Biochemist: The site on this Pirellulaceae cation transporter mixes greasy side chains, charged ones and exposed strand backbone. How does a nanobody satisfy all of them at once?

Target: MSTIVKRTSYVSISAALLIALLASSQSHAETKSRVTTTITVGEMCGGCVKQIIARFDKVKEVAKIHCDIQTKSVVLYPAKNIRLSPAKLWETMESIGKHPLKLVGPDGTFTSKPKKN

Starting nanobody: QVQLQESGGGLVQAGGSLRLSCAASGGTFNIATMGWFRQAPGKEREFVAASRLYDDSTYYADSVRGRFTISRDNAKNTVYLEMNSLKPEDTAVYYCAASLGVVYSVSRPDAYDFWGQGTQVTVSS

This is the structural model for those sequences.
């Protein structure tokens, strides 16, 4: 009397588990906590934006910049472990002919050129 | 709202090539910086490459310089990563990242506002 050997074939469940592990590594990008400085100017256009971006590329203390034509604003993000100087940022904007109306940052709100000490 | 979708990952033999794509959608007019990061199991996420729209500059981690090329198609709001001469140590989940601002310190993950879900790249020996 012959016995039928039944072989059970399993689809690889390991592949499904590996896909789930990869999906669990997706990050909600960490909400970045940054102490930024915002400068508002009287005029902001495409050419102004290009000048401002190029000038701050030379400022090592600034890690990232975001200009907004609608709000006429420049948001400056500091490099790691750096506190941006209001006076230096104001002077930097003036050096390219962009007169700040307002500067808001961790050292307060300025409506005129901050003083150096 | 910007959404990023990576594609092009997979299994490849050492010495092989892959091309990753990252398509940006939703409010993409002002994306100024796009980059690639990777994370191997048990390791921190590390910088791979970045491209800034402002001056078309490109940046690479030392470990990939000369082997990887970042490029982009602004009309499609898509960035690419061409990976050549792949090594087992390139095995990781690759993430696309984007910022509305111009990032000067491109290697910092905390400078990027939007992230994709990642695509697995596996390089077998």
């Amino acid at each position: 009397m012959s016995t039928i050997v039944k072989r059970t074939s399993y689809v690889s469940i390991s592949a499904a588990l590996l896909i789930a592990l990869l999906a669990s590594s997706q990050s909600h990008a960490e909400t970045k906590s940054r102490v930024t400085t915002t400068i508002t100017v009287g005029e902001m256009c495409g050419g102004c934006v290009k000048q401002i971006i190029a000038r701050f590329d030379k400022v090592k203390e600034v890690a990232k910049i975001h200009c907004d034509i609608q709000t006429k604003s420049v948001v400056l993000y500091p490099a790691k472990n750096i506190r941006l100087s209001p006076a230096k940022l104001w002077e930097t904007m003036e050096s390219i002919g962009k007169h700040p109306l307002k500067l808001v940052g961790p050292d307060g709100t300025f409506t005129s050129k901050p003083k150096k000490n | 709202q910007v959404q990023l979708q990576e594609s092009g990952g997979g299994l490849v033999q050492a010495g092989g090539s892959l091309r990753l794509s990252c398509a940006a959608s939703g409010g993409t007019f002002n994306i100024a910086t796009m980059g690639w990061f990777r994370q191997a199991p048990g390791k921190e996420r590390e910088f791979v490459a970045a491209s800034r729209l402002y001056d078309d500059s490109t940046y690479y981690a030392d470990s990939v310089r000369g082997r990887f090329t970042i490029s982009r198609d602004n009309a499609k709001n898509t960035v690419y990563l061409e990976m050549n001469s792949l090594k087992p140590e390139d095995t990781a989940v690759y993430y696309c990242a984007a910022s509305l601002g111009v990032v000067y310190s491109v290697s910092r993950p905390d400078a990027y506002d939007f992230w994709g879900q990642g695509t697995q790249v596996t390089v077998s020996s």

Structural biologist: All structures and binding effects here are computed from modelled interfaces, not measured. Numbering runs sequentially along each chain, without an antibody scheme.

The binder's CDR3 pairs with the target's strand at Ala63 and Ile65. Binder Arg52, in CDR2, forms a salt bridge with target Asp57, and binder Asp113 forms one with target Lys64. Each swap alters the binder and is judged against the template, the best design so far.

Biochemist: Is Asp113→Tyr, in CDR3, bad news for binding?

Structural biologist: Yes, the prediction is far worse. The salt bridge to target Lys64 goes, and no reliable pose emerges. This template probably depends on that charge pair.

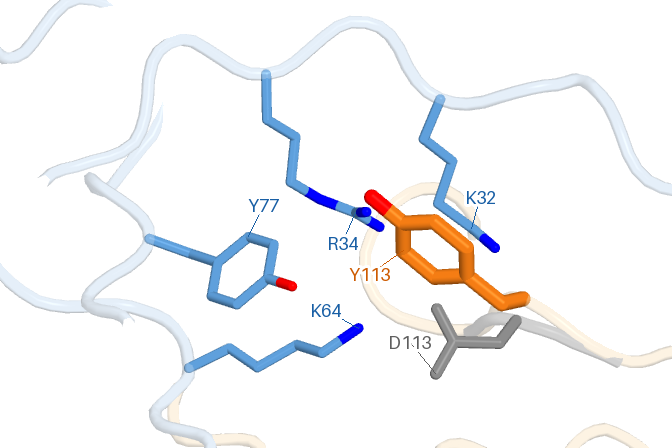
Asp113→Tyr laid onto the template's pose near target Lys32, Arg34, Lys64 and Tyr77, with the old side chain gray, the new one orange and target residues blue. These views use one predicted model apiece and draw its polar contacts as dashes; the text follows the consensus of the predictions, so the two can differ.

Biochemist: Does Asp113→Gly favour or disfavour binding?

Structural biologist: It is predicted to disfavour it. Glycine also gives up the bridge to target Lys64 and leaves the pose uncertain, so tyrosine's bulk seems not to be the whole problem.

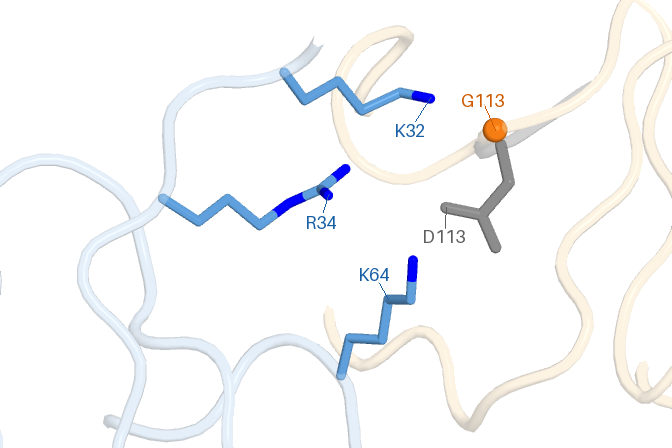
Asp113→Gly laid onto the template's pose near target Lys32, Arg34 and Lys64.

Biochemist: Categorise Ser105→Gly with Asp113→Gly: affinity-enhancing, reducing or neutral?

Structural biologist: Strongly reducing, as modelled, with no dependable pose. Besides the bridge at 113, the template has backbone hydrogen bonding between CDR3 Ser105 and target Ala63. Glycine keeps those backbone atoms, but its flexibility may loosen the pairing.

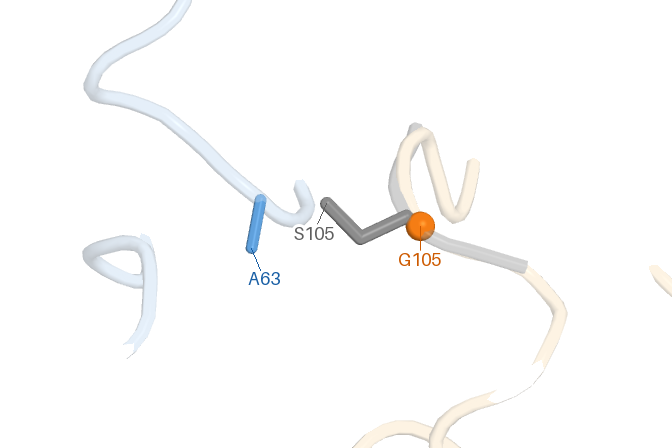
Ser105→Gly beside target Ala63.

Biochemist: Does Ser99→Asn, in CDR3, cost us anything?

Structural biologist: Yes, a great deal of predicted binding. Serine hydrogen-bonds to target Lys64, while the variant finds no convincing pose. Asparagine can hydrogen-bond too, but may be too large here.

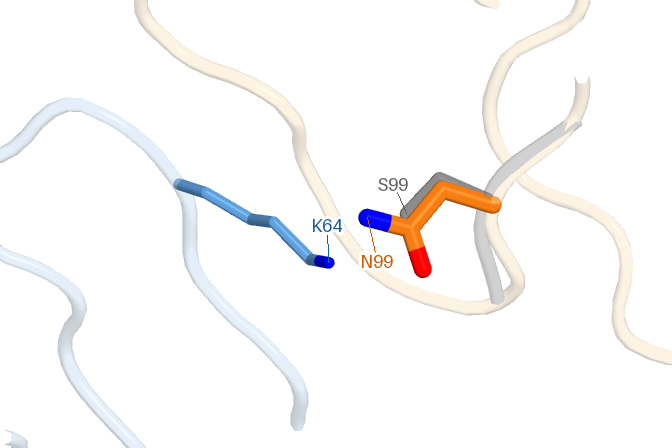
Ser99→Asn laid onto the template's pose beside target Lys64.

Biochemist: Is Tyr104→Phe, in CDR3, harmful or helpful?

Structural biologist: Very helpful, by the prediction. The hydroxyl's hydrogen bond to the backbone of target Ile53 disappears. The ring still sits against target Phe56, Asp57 and Val62 through Ile65, and the backbone still pairs with Ala63. Perhaps that bond never repaid the cost of stripping water from the hydroxyl. This variant becomes the template.

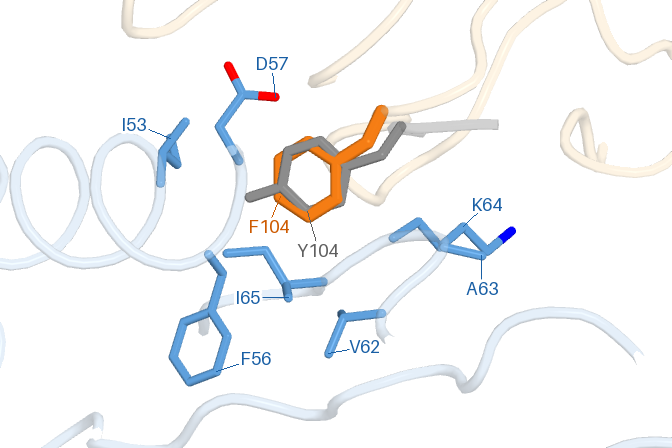
Tyr104→Phe among target Ile53, Phe56, Asp57 and Val62 through Ile65.

Biochemist: Is the variant with Arg52→Trp and Phe104→Arg predicted to bind more strongly?

Structural biologist: No, far more weakly, and its placement is uncertain. It removes the bridge to target Asp57 and substitutes a charge for the ring against target Phe56. Either could hurt, and their effects can't be separated.

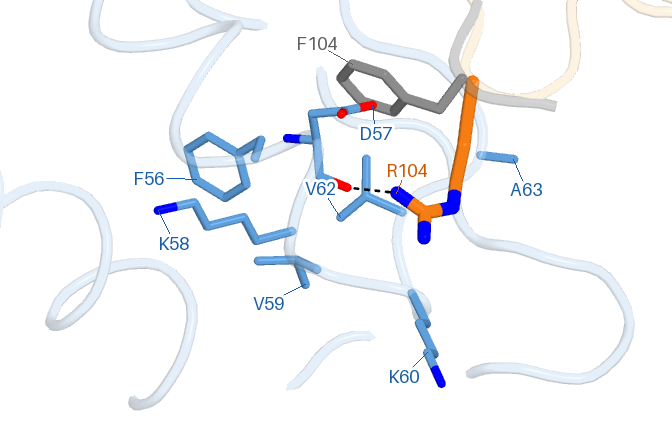
Phe104→Arg near target Phe56, Asp57, Val62 and Ala63.

Biochemist: Is Phe104→Val bad news?

Structural biologist: Yes, very bad in the prediction, with no trustworthy pose. Valine is hydrophobic but short and branched, so it probably cannot fill the ring's space between target Phe56 and the strand.

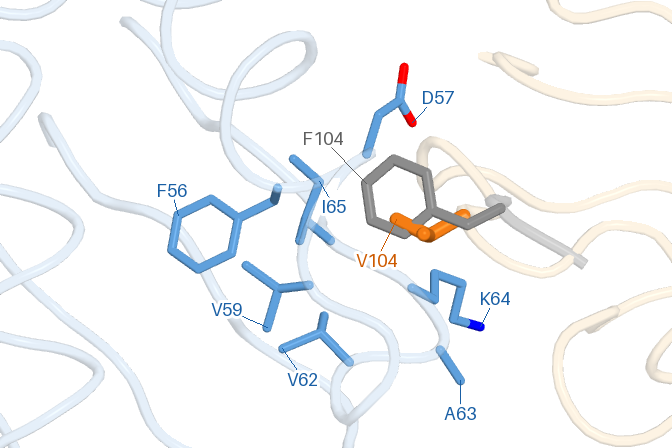
Phe104→Val near target Phe56, Asp57, Val62 and Ile65.

Biochemist: Comment on Gly101→Tyr with Ser105→Thr, both in CDR3.

Structural biologist: The pair is predicted to favour binding. Gly101 only grazes target Ile65 and His66, whereas tyrosine lies against both, plus Lys64, Val75 and Tyr77. Position 105 just brushes target Ala63 before and after, and binder Ser99 loses its bond to target Lys64. The newly covered surface is a plausible cause, though neither swap is isolated. Both enter the template.

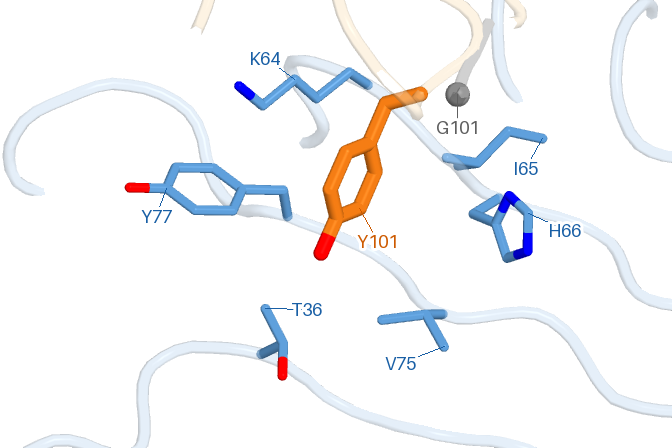
Gly101→Tyr near target Lys64, Ile65, His66, Val75 and Tyr77.

Biochemist: How would you categorise Leu100→Met, in CDR3?

Structural biologist: Affinity-neutral, as computed. Either residue hydrogen-bonds to target His66 through its backbone, which needs no particular side chain. The template keeps leucine.

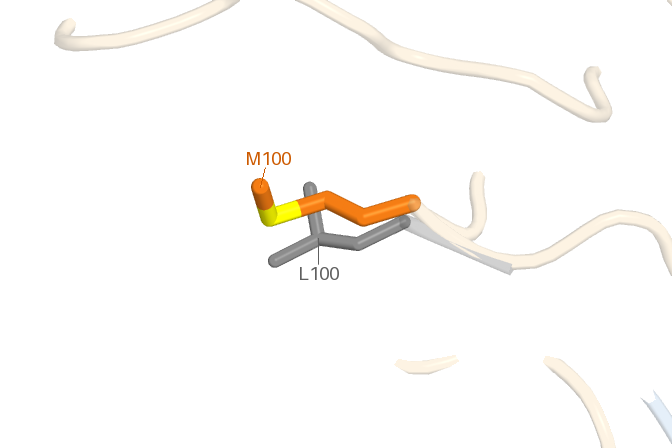
Leu100→Met, with no target residue close enough to be drawn.

Biochemist: Does Asp113→Tyr cost us anything in the current template?

Structural biologist: No, it gains predicted binding and is carried forward. The bridge to target Lys64 gives way to ring packing against Glu30, on a target helix. Binder Ser99 and the Leu100 backbone now hydrogen-bond to Glu30, and Leu100 meets target Ser27.

The same swap fares badly in the starting design. Presumably the changes at 101, 104 and 105 hold the loop well enough for it to trade the bridge for a wider interface.

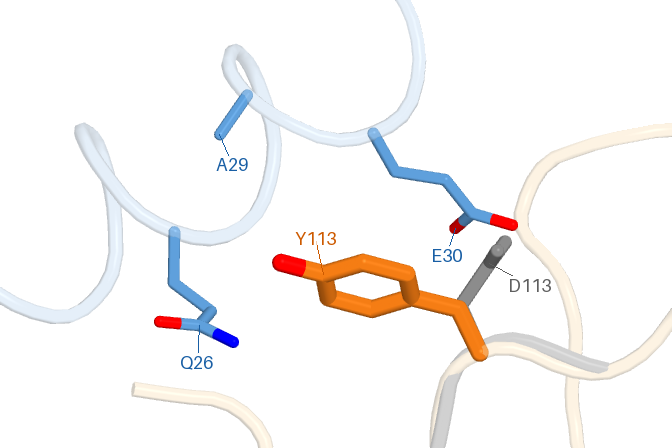
Asp113→Tyr, with the old binder laid onto the new pose, near target Gln26, Ala29 and Glu30.

Biochemist: Is Tyr54→Asp, in CDR2, harmful or helpful alongside Leu100→Met?

Structural biologist: Very harmful, the prediction says. Tyr54 covers target Val49 and Ile53, but aspartate reaches only Ile53. Position 100 keeps its backbone bond to target His66 and loses Ser27, Glu30 and Thr31. The pose shifts, and binder Ser99 and Tyr101 also let go of that helix. New packing by binder Val102 on target Ile65 and Phe104 on target Ile53 apparently cannot compensate.

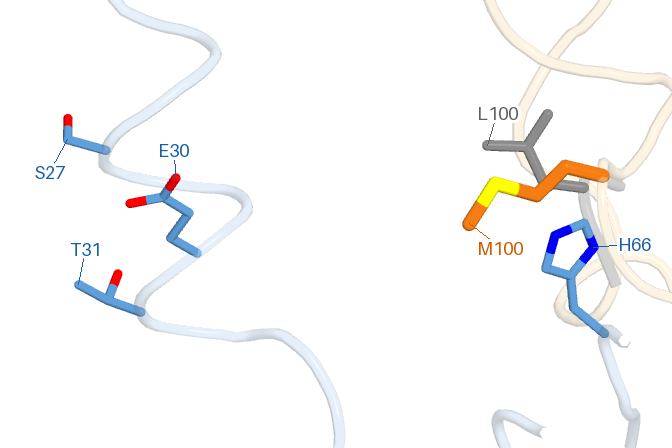
Leu100→Met near target Ser27, Glu30, Thr31 and His66.

Biochemist: Is the variant with Leu53→Trp in CDR2 and Ala111→Gly in CDR3 predicted to bind more strongly?

Structural biologist: No, it appears comparable. Binder position 53 makes no lasting contact either way, and glycine preserves the backbone bond from 111 to target Lys64. Binder Phe104 picks up target Ile53, while Tyr54 and Leu100 lose target Val49 and Ser27, respectively. The template stands.

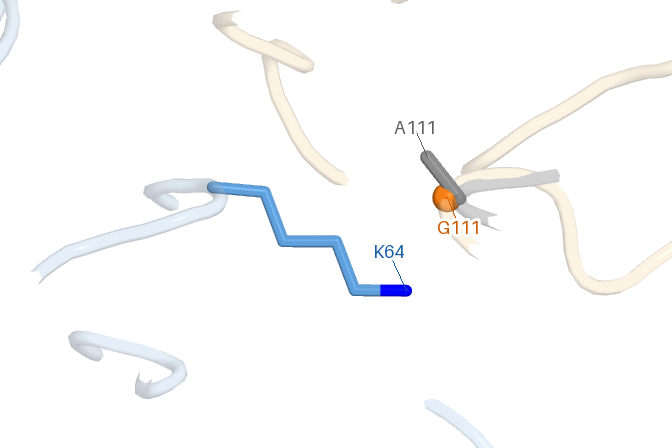
Ala111→Gly beside target Lys64.

Biochemist: Is Leu100→Met alone bad news in this template?

Structural biologist: Neither good nor bad, as modelled. Methionine retains the packing on target Ser27, Glu30 and Thr31 and the backbone bonds to Glu30 and His66, and it also leans on His66. These similarly sized hydrophobic residues seem interchangeable, so leucine stays.

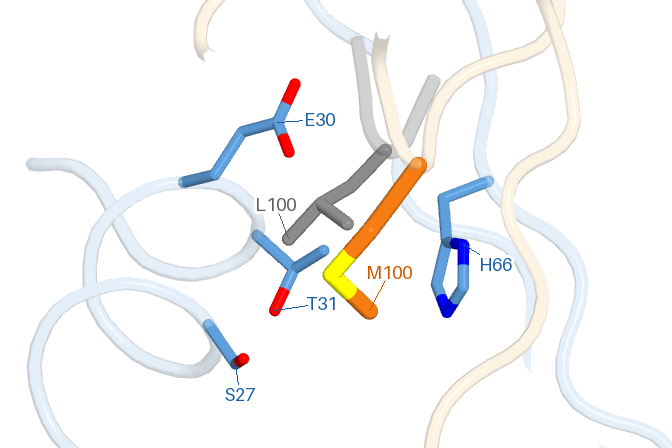
Leu100→Met beside target Ser27, Glu30, Thr31 and His66.

Biochemist: Does Phe104→Thr favour or disfavour binding?

Structural biologist: It heavily disfavours predicted binding, and no firm pose is found. Threonine is shaped like valine and more polar, so it probably cannot replace the ring against target Phe56, Val62 and Ile65 either.

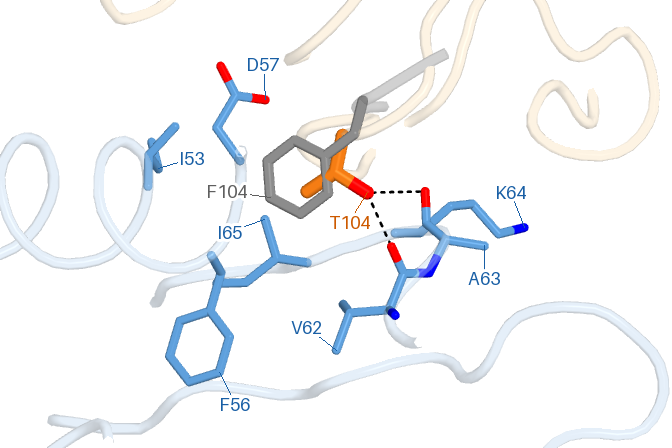
Phe104→Thr near target Ile53, Phe56, Val62 and Ile65.

Biochemist: Categorise Tyr113→Thr.

Structural biologist: Affinity-reducing, by the prediction. Tyrosine rests on target Glu30, while threonine holds no persistent contact. Binder Ser99 and Leu100 lose their bonds to Glu30, and Leu100 leaves target Ser27. The ring seems to support its neighbours' contacts with the helix.

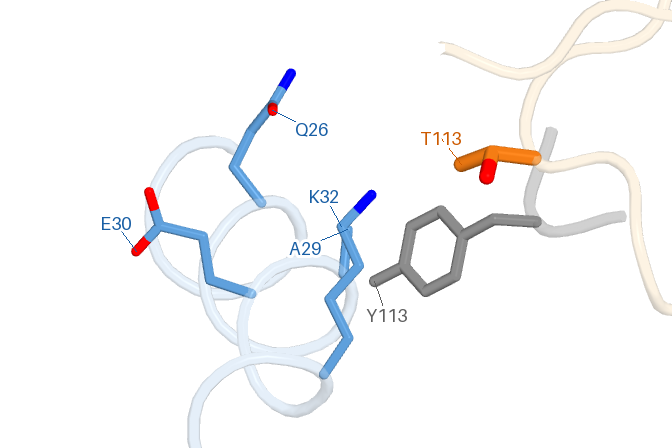
Tyr113→Thr near target Gln26, Ala29, Glu30 and Lys32.

Biochemist: Does Arg52→Ser with Tyr113→Asp cost us anything?

Structural biologist: Yes, the predicted loss is large. Serine gives up the bridge to target Asp57. Aspartate restores the one to Lys64, but the same helix contacts vanish as with threonine. The pose moves, and binder Val102 gains packing on target Ile65. Reverting 113 undoes an earlier gain, so Arg52's own share is unclear. The template is unchanged.

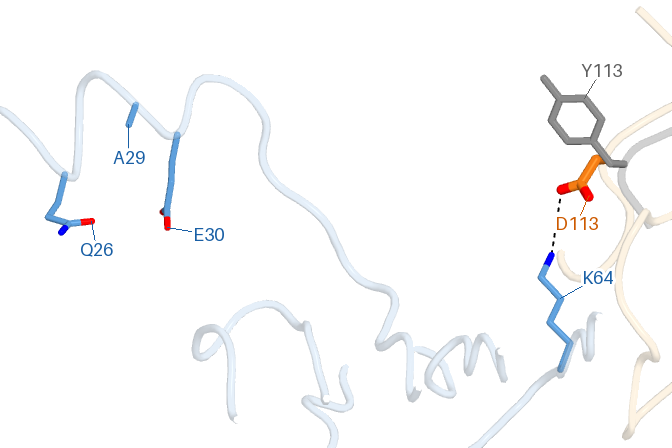
Tyr113→Asp near target Gln26, Ala29, Glu30 and Lys64.

Biochemist: Is Tyr54→Asp on its own harmful or helpful?

Structural biologist: Harmful in the prediction, though less so than with Leu100→Met. Position 54 keeps target Ile53 but loses Val49, and binder Leu100 loses target Thr31. Binder Asp110 gains a salt bridge to target Arg34, and Tyr113 reaches target Ala29, yet the variant falls short. A small charged group probably suits the Val49 and Ile53 patch poorly.

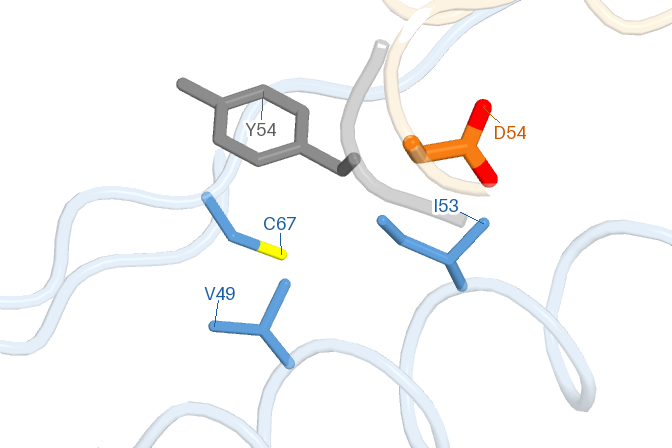
Tyr54→Asp near target Val49, Ile53 and Cys67.

Biochemist: Which design comes out best overall?

Structural biologist: The one carrying Gly101→Tyr, Tyr104→Phe, Ser105→Thr and Asp113→Tyr. It is predicted to bind far better than the start, with a confidently modelled interface.

Final nanobody: QVQLQESGGGLVQAGGSLRLSCAASGGTFNIATMGWFRQAPGKEREFVAASRLYDDSTYYADSVRGRFTISRDNAKNTVYLEMNSLKPEDTAVYYCAASLYVVFTVSRPDAYYFWGQGTQVTVSS

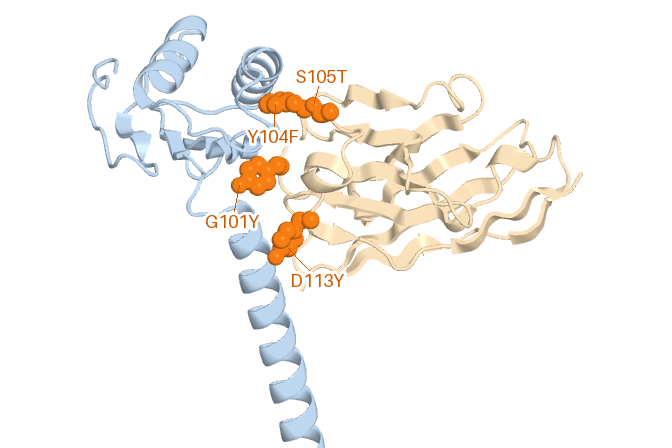
The whole final complex, with the target pale blue, the binder pale orange and the side chains that differ from the start as orange spheres.

Biochemist: So what does this target want from a binder?

Structural biologist: The predictions favour a CDR3 that pairs its backbone with target Ala63 and Ile65 and sets aromatic rings around that pairing. Binder position 104 does best with phenylalanine against target Phe56 and Val62. Tyrosine at 101, introduced together with Thr105, covers target His66, Val75 and Tyr77. In that setting, tyrosine at 113 is preferred against target Glu30, whereas the starting loop favours aspartate paired with Lys64.

Around these, the predictions support a small polar serine at binder 99, leucine or methionine at 100, and tyrosine at 54 over target Val49 and Ile53. Arg52 is worth keeping opposite target Asp57, although it is never changed alone. They argue against small or charged residues at 104, asparagine at 99, aspartate at 54, and removing the charge at 113 while the rest of the loop is still in its starting form.